# A nanobody against NrdR: nonpolar helices beside a charged rim

A site that mixes hydrocarbon with charge poses a double problem. A binder has to cover the nonpolar surface closely without stranding the nearby charges away from water or a partner. The bacterial transcriptional repressor NrdR presented such a site, with leucines, valines and aromatic rings on its helices and basic and acidic side chains alongside. All structures and outcomes here came from computation, not from an assay.

Target sequence: MRCPHCQSEKNTKVIDTTHDSRGGIRRRRECKKCGKRFSTNERAILAPPIVIKEDGTREAFDREKLMRGLRLACVKRPVSAADLDRIAGEIEANLQQRGKAEVSSRVIGDLVIAGLKEIDHIAYIRFALVYLGLDDLQSIRSELDRLMES

Starting nanobody sequence: QVQLQESGGGLVQPGGSLRLSCAASGFTFEDFASGWFRQAPGKEREFVAASFSLFGFANYADSVKGRFTISTDNAKNTVYLQMNSLNSGDTAVYYCAANPLLLLFLSLAEYYDYWGQGTQVTVSS

A model of the two together, with the target as the first chain:
């Protein structure tokens, strides 16, 4: 373990270990070289699912790519970074609960549009223009009517 | 400096297939919306297909649904248009277009800032 204070490698000791209710391990550590203390969290890392795109291509799920898309939908909207982070975390939790090695991009898109609907209706419509293919005034009006009914 | 270069056009028989390619330099397609448009002689330019690579979505004109497929190869920074079951109505100059990452109407040509020079597709009858 590298000390974050002095950058010494492999020169730390564990002085306390606590288990949390989420299955992680929190450890308090002390650097043997500089004497300063810091904490680390340990948890199991699951391999990300493979996303199958509509053209049949495949890529690993990437949280930062998801966050870029969420930020794009919310440009100039009063949406906090914490709200976007929460939506991304809920999507990741959903994908983990599904337990499948592969997931369609449509599953991710459905989760994104649902999350945006809960936090900002303008961001929701922006995403819907692309995701639902709304390219005429009638289809846009129909989607606005549905949004205002809920 | 953004540049788009189409290739893969040519002469094909009705019912045949053709794959168009559009190579980009100066940007990555992962960060852009990309699309294909076409223009037959004496007609206005019309939408064919668009891809939003960030989420892997694609939209198609009704006249090409089920026959054409847009796809992106990020490693080669290239977007493709696979055209199957071609007919004489598909004869046109095909243009590749790209727009910065904006969630806008991908079927409208005025929302694309960058265009290729075009490649001719001719379906002989």
């Amino acid at each position: 373990m590298r000390c974050p204070h002095c950058q010494s490698e492999k020169n730390t000791k564990v002085i306390d270990t606590t288990h949390d209710s989420r299955g992680g391990i929190r450890r308090r550590r002390e650097c043997k070289k500089c004497g300063k203390r810091f904490s680390t969290n340990e948890r199991a890392i699951l391999a990300p699912p493979i996303v199958i795109k509509e053209d049949g291509t495949r890529e690993a799920f990437d949280r930062e790519k998801l966050m870029r898309g969420l930020r794009l939908a919310c440009v100039k909207r009063p949406v906090s970074a914490a709200d976007l982070d929460r939506i991304a975390g809920e999507i990741e939790a959903n994908l983990q609960q599904r337990g499948k090695a592969e997931v369609s991009s449509r599953v991710i898109g459905d989760l994104v549009i649902a999350g945006l609907k809960e936090i900002d209706h303008i961001a929701y419509i922006r995403f819907a223009l692309v995701y639902l293919g709304l390219d005429d005034l009638q289809s846009i009006r129909s989607e606005l009517d549905r949004l205002m009914e809920s | 400096q953004v540049q788009l270069q189409e290739s893969g056009g040519g002469l094909v028989q009705p019912g045949g297939s053709l794959r168009l390619s559009c190579a980009a330099s100066g940007f990555t397609f992962e960060d852009f919306a990309s699309g294909w448009f076409r223009q037959a002689p004496g007609k206005e330019r019309e939408f064919v297909a668009a891809s939003f690579s960030l989420f892997g979505f694609a939209n198609y004109a009704d006249s090409v649904k089920g026959r054409f497929t847009i796809s992106t190869d990020n490693a080669k920074n290239t977007v493709y248009l696979q055209m199957n079951s071609l007919n004489s109505g598909d004869t046109a100059v095909y243009y590749c277009a790209a727009n910065p990452l904006l969630l806008l109407f991908l079927s409208l040509a005025e929302y694309y800032d960058y265009w290729g020079q075009g490649t001719q597709v001719t379906v002989s009858s």

Numbering runs sequentially along each chain, not by an antibody scheme. Every mutation was made in the binder, and each step was compared with the running best, initially the starting nanobody.

## CDR1, CDR2 and the charged rim

Step 1 made D31G in CDR1, where the aspartate had formed a salt bridge with target R68. Modeling suggested that the binder lost much of its affinity. No reliable complex emerged. Loss of the charge pair was a likely cause, although glycine may also have loosened the loop.

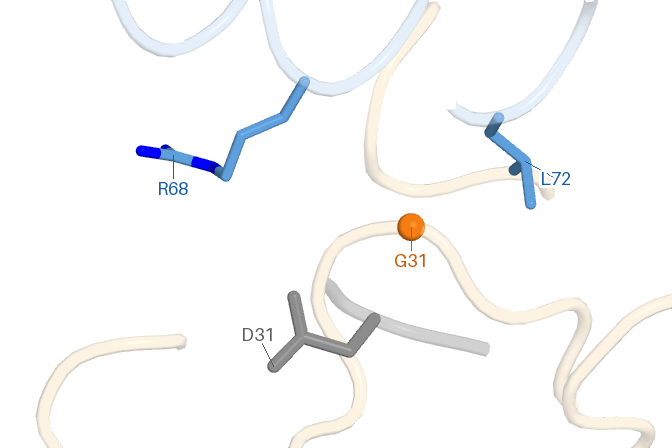
D31G beside target R68 and L72, with the old side chain in gray, the new one in orange and target residues in blue. In every panel, a dashed line is a polar contact in that particular model; the discussion ignores those that don't recur across predictions.

Step 2 made G56D in CDR2, where glycine had only grazed target K53, E54 and S105. Relative to the running best, the predicted association hardly changed, and the mutation was set aside. The aspartate formed salt bridges with target K53 and K65 and a backbone hydrogen bond to target S105. It also approached target E59, so repulsion between acids may have cancelled those gains.

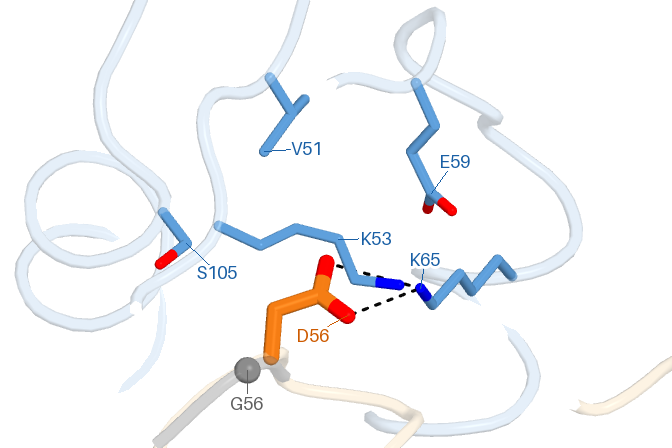
G56D among target V51, K53, E59, K65 and S105.

Step 3 combined A58L in CDR2 with L106R in CDR3. The alanine's backbone had hydrogen-bonded to target E54, and the leucine had rested on target V130. The pair left predicted binding about as it was and was not kept. Binder L58 retained the backbone bond and leaned on target E54 and D55, while binder R106 still touched target V130 and bonded to its backbone. Both replacements apparently preserved the original roles.

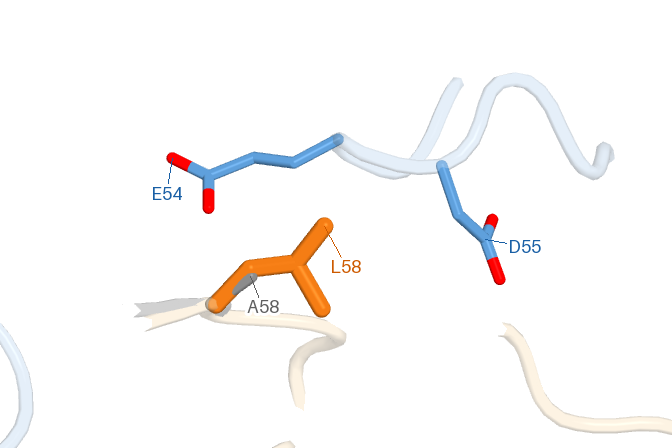
A58L next to target E54 and D55.

Step 4 made G56R, replacing the glycine that skimmed target K53, E54 and S105. The computed verdict was strongly detrimental, and the binder could not be placed with confidence. Since aspartate had been tolerated here, arginine's greater length, or its positive charge near the target's lysines, was the probable trouble.

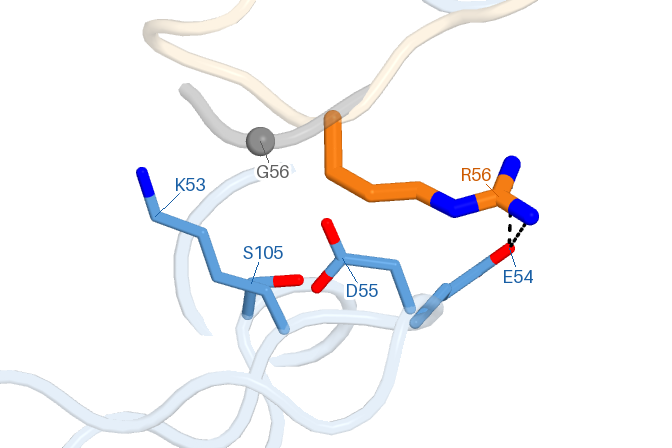
G56R with target K53, E54, D55 and S105.

## The CDR loops around target K65 and V130

Step 5 made L104Q in CDR3, where the leucine had only brushed target V130. Modeling suggested that the binder gained affinity, and this variant became the running best. The glutamine lay lightly against target L129 and V130, and binder F55 gained contact with target L66. A polar group may have suited this largely unburied position, but the contacts offered no firm explanation.

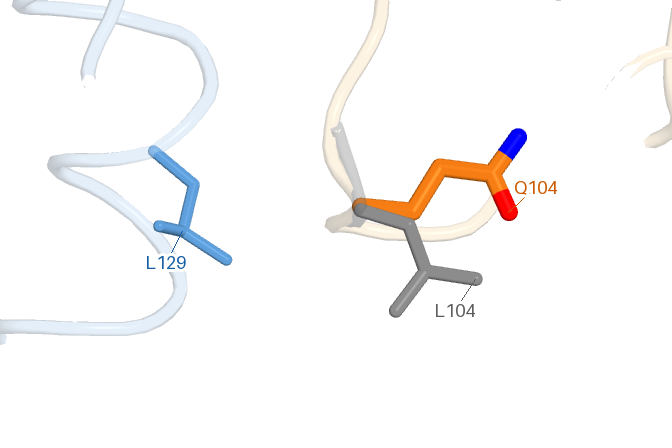
L104Q near target L129.

Step 6 paired S53W with N59P in CDR2. The serine had been in faint contact with target K53, and the asparagine had hydrogen-bonded to the backbone of target V130. Relative to the running best, the pair greatly weakened the predicted association. Tryptophan settled against target K65 and R68, proline made no lasting contact, and binder E30 lost its salt bridge to target K65. Crowding by the ring or loss of the asparagine's bond could each have contributed.

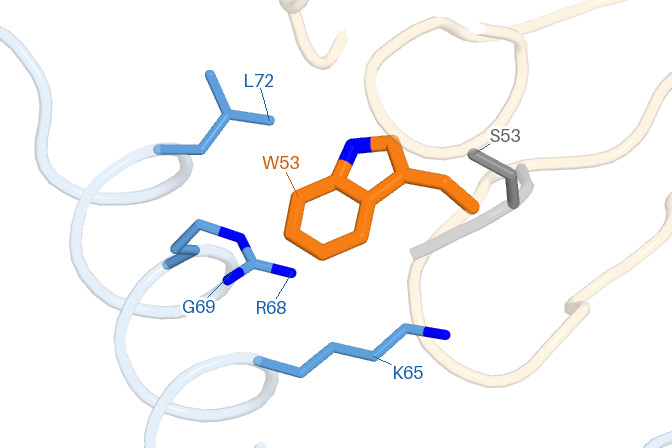
S53W beside target K65, R68, G69 and L72.

Step 7 made A109P at a CDR3 position with no persistent target contact. This mutation left predicted binding essentially unchanged and was not carried forward. Proline did not engage the target either, and the loop seemed to accommodate its restricted backbone.

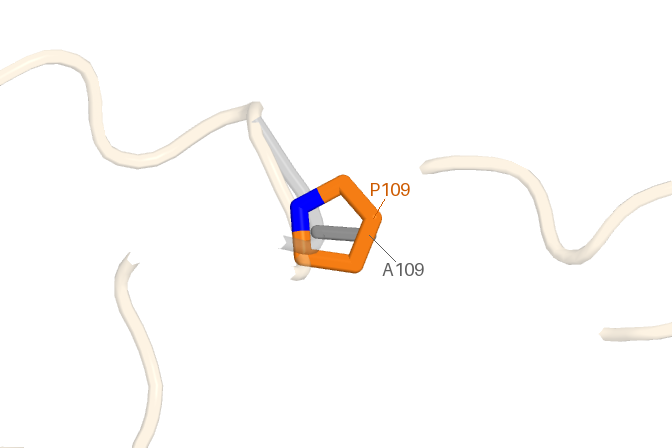
A109P, with no target residue close enough to be drawn.

Step 8 joined E30K in CDR1 to F57D in CDR2. The glutamate had formed a salt bridge with target K65, and the phenylalanine had lain against target G109, F127 and Y131. In the prediction, the variant proved severely detrimental and gave no trustworthy bound arrangement. A positive charge facing lysine and an acid facing aromatic rings were both plausible causes, which this step could not separate.

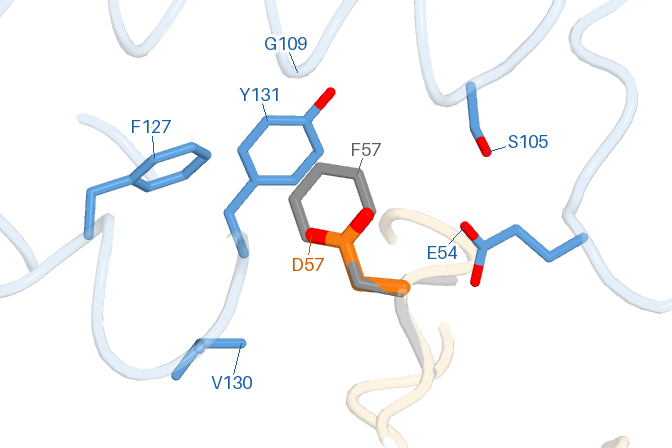
F57D, laid onto the earlier design's pose, near target G109, F127, V130 and Y131.

Step 9 made N59V alone, replacing the CDR2 amide that bonded to the backbone of target V130. Modeling suggested that the binder lost affinity. Valine found no stable partner, and binder F57 lost contact with target F127, although binder E30 gained a salt bridge to target R68. Neither valine nor the earlier proline could supply a side-chain hydrogen bond, which suggested that this bond mattered.

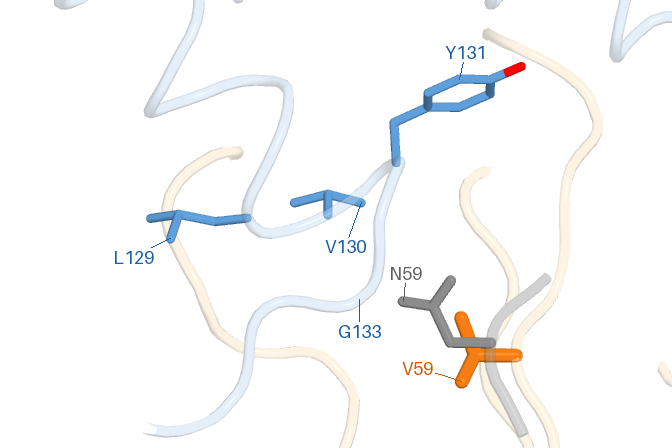
N59V with target L129, V130, Y131 and G133.

## The aromatic side chains facing the helices

Step 10 made F52V in CDR2, where the ring had touched target L72 and V130. Relative to the running best, the mutation weakened the modeled association. Valine kept target V130 but no longer reached L72, and binder F55 slipped off target L66. New polar contacts with target K53, E54 and R68 apparently did not repay the lost nonpolar packing.

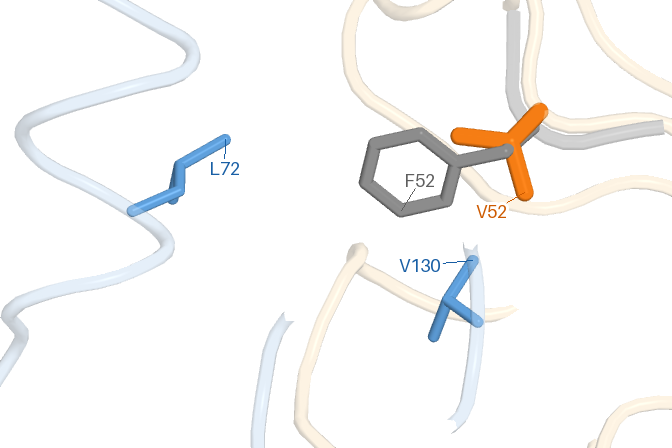
F52V beside target L72 and V130.

Step 11 combined F52W, at the ring contacting target L72 and V130, with G56Q, at the glycine just reaching target K53 and E54. Together they sharply weakened predicted binding, leaving no dependable structure to inspect. Both added bulk to CDR2, so crowding was a reasonable guess, but neither could be blamed alone.

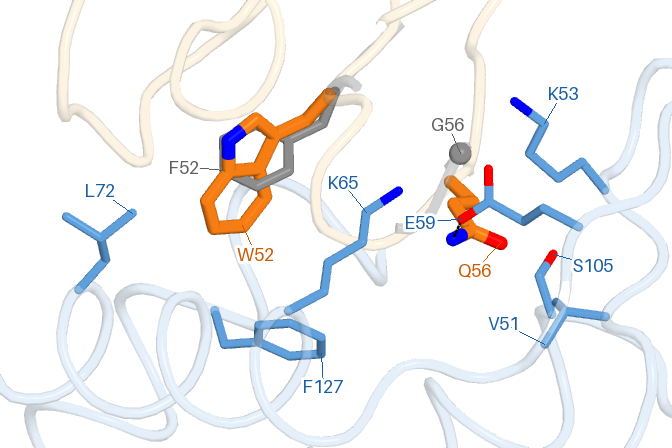
G56Q and F52W among target K53, E59, K65, L72, S105 and F127.

Step 12 paired F55I in CDR2 with L106A in CDR3. The phenylalanine had nestled against target L66, G69 and F127, and the leucine against target V130. The pair was computed to be highly detrimental, and the binder's placement became uncertain. Shrinking both side chains probably removed too much nonpolar contact, though the share of each was unknown.

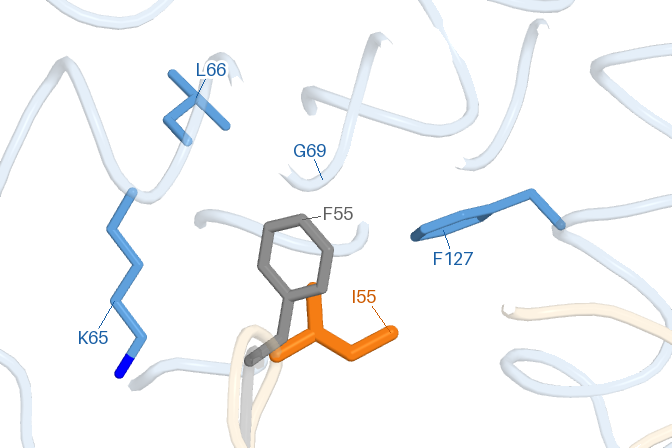
F55I with target K65, L66, G69 and F127.

Step 13 made F55W alone, at the same ring beside target L66, G69 and F127. Modeling pointed to a loss of affinity. Tryptophan kept target G69 and F127 but exchanged L66 for A73. Binder F52 also left target V130, and binder F105 left target L134, suggesting that the larger ring had shifted the fit of other side chains.

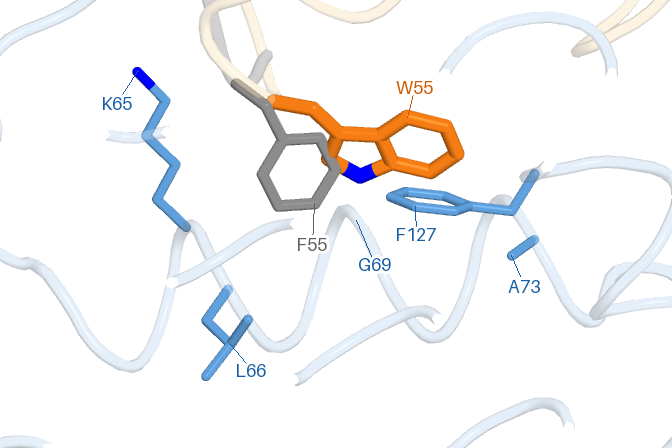
F55W among target K65, L66, G69, A73 and F127.

Step 14 made F105M in CDR3, where the ring had contacted target L129, L134, D135 and I140. Relative to the running best, it strengthened the predicted association, and it was carried forward with L104Q. Methionine retained only target D135 and I140. Binder L101 now reached target L72, and binder F55 traded target F127 for I108. A flexible side chain may have let the loops seat better, even while touching less itself.

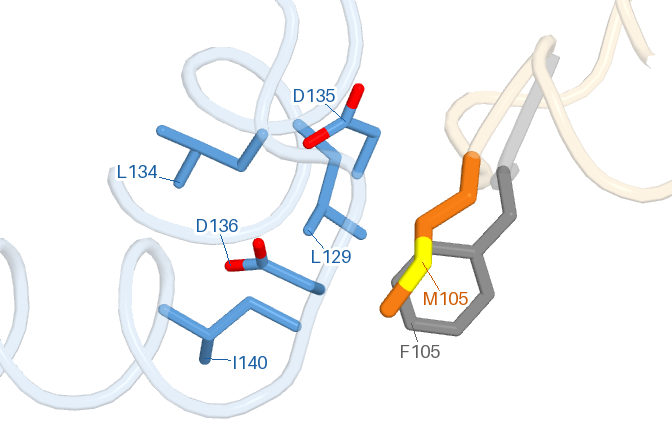
F105M near target L129, L134, D135, D136 and I140.

Step 15 made F55Q, at a CDR2 ring that now lay against target K65, L66 and I108. This mutation greatly weakened predicted binding. Glutamine only skimmed those residues, binder F57 lost target V130, and binder E30 switched its salt bridge from target K65 to R68. Taken with the tryptophan result, this suggested that the position needed both the size and the nonpolar character of phenylalanine.

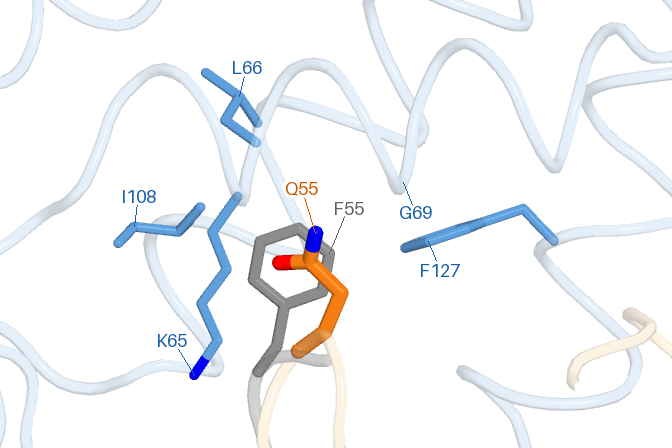
F55Q beside target K65, L66, G69, I108 and F127.

## From the target's strands across to its helices

Step 16 combined D31E in CDR1 with G56S in CDR2. The aspartate had paired with target R68, and the glycine had lightly met target K53 and E54. The modeled verdict was detrimental. Serine hydrogen-bonded to target E59, K65 and S105, but the new glutamate held no steady contact, and binder E30 lost its bridge to target K65. Keeping the charge at binder position 31 had not kept the salt bridge, though either mutation might have caused the decline.

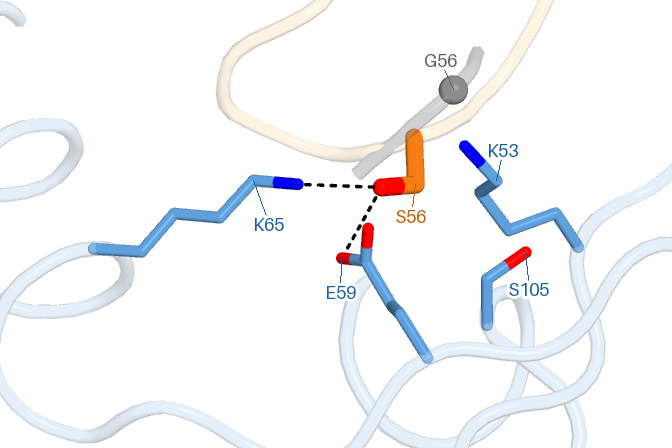
G56S with target K53, E59, K65 and S105.

Step 17 paired F29I in CDR1 with S53N in CDR2. The phenylalanine had made no sustained target contact, and the serine had grazed target K53. Modeling suggested a gain in affinity, and both mutations entered the running best. Their own contacts stayed as before, while binder F55 lost target I108, binder F57 lost target G109, and binder E30 approached the like charge of target E59. These changes did not explain the gain, and neither mutation could be credited alone.

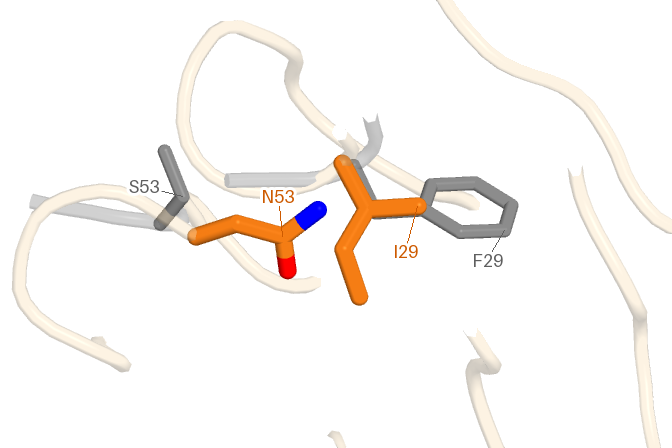
S53N and F29I, with no target residue near enough to be drawn.

Step 18 combined F57G in CDR2 with L103Y in CDR3. The phenylalanine had covered target F127, V130 and Y131, and the leucine had sat among target L72, A73, R126, F127 and V130. Relative to the running best, the predicted association was much weaker. Tyrosine kept the leucine's partners and added a hydrogen bond to the backbone of target G69, whereas glycine merely brushed target E54. Loss of the phenylalanine ring seemed the likelier cause, although tyrosine was never tested alone.

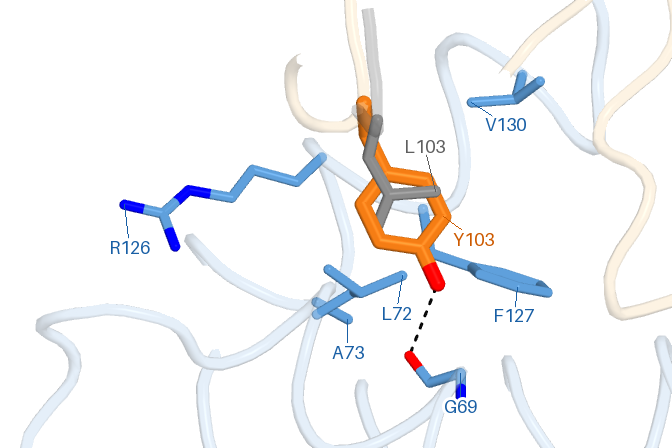
L103Y among target G69, L72, A73, R126, F127 and V130.

## The whole interface

The overall best design carried F29I, S53N, L104Q and F105M. It was predicted to bind far better than the starting nanobody, and its interface was modeled with confidence.

Final sequence: QVQLQESGGGLVQPGGSLRLSCAASGFTIEDFASGWFRQAPGKEREFVAASFNLFGFANYADSVKGRFTISTDNAKNTVYLQMNSLNSGDTAVYYCAANPLLLQMLSLAEYYDYWGQGTQVTVSS

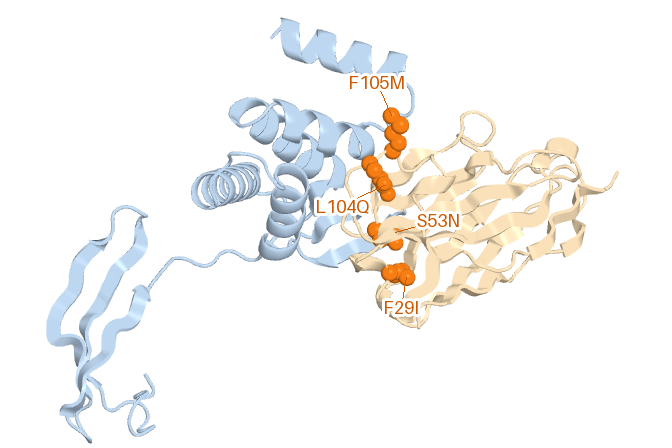
The final complex, with the target in pale blue, the binder in pale orange and the side chains that differ from the start as orange spheres.

Against the target's helices, the predictions favored closely fitted nonpolar side chains. Binder F55 met target K65, L66 and G69, binder F52 met target V130, and binder F57 covered target F127, V130 and Y131. Single mutations supported phenylalanine at binder positions 52 and 55, whereas the evidence at 57 came only from pairs. Binder L54, L103 and L106 completed this surface, though none was changed alone. Nearby in CDR3, the predictions preferred methionine to phenylalanine at 105 and glutamine to leucine at 104.

Around that surface, they favored keeping binder D31 opposite target R68 and binder N59 bonded to the backbone of target V130. Binder E30 paired with target K65 in the best design, and binder I29 and N53 were favored together for reasons that remained unclear. At binder position 56, glycine sufficed and aspartate was tolerated.

The changes to avoid, by these predictions, were shrinking binder F52, making binder F55 larger or polar, placing arginine at binder position 56, and stripping the polar side chains from binder D31 or N59. Added hydrogen bonds and salt bridges did not reliably help, so the predictions favored preserving the fit of the CDR2 rings while adjusting the residues around them.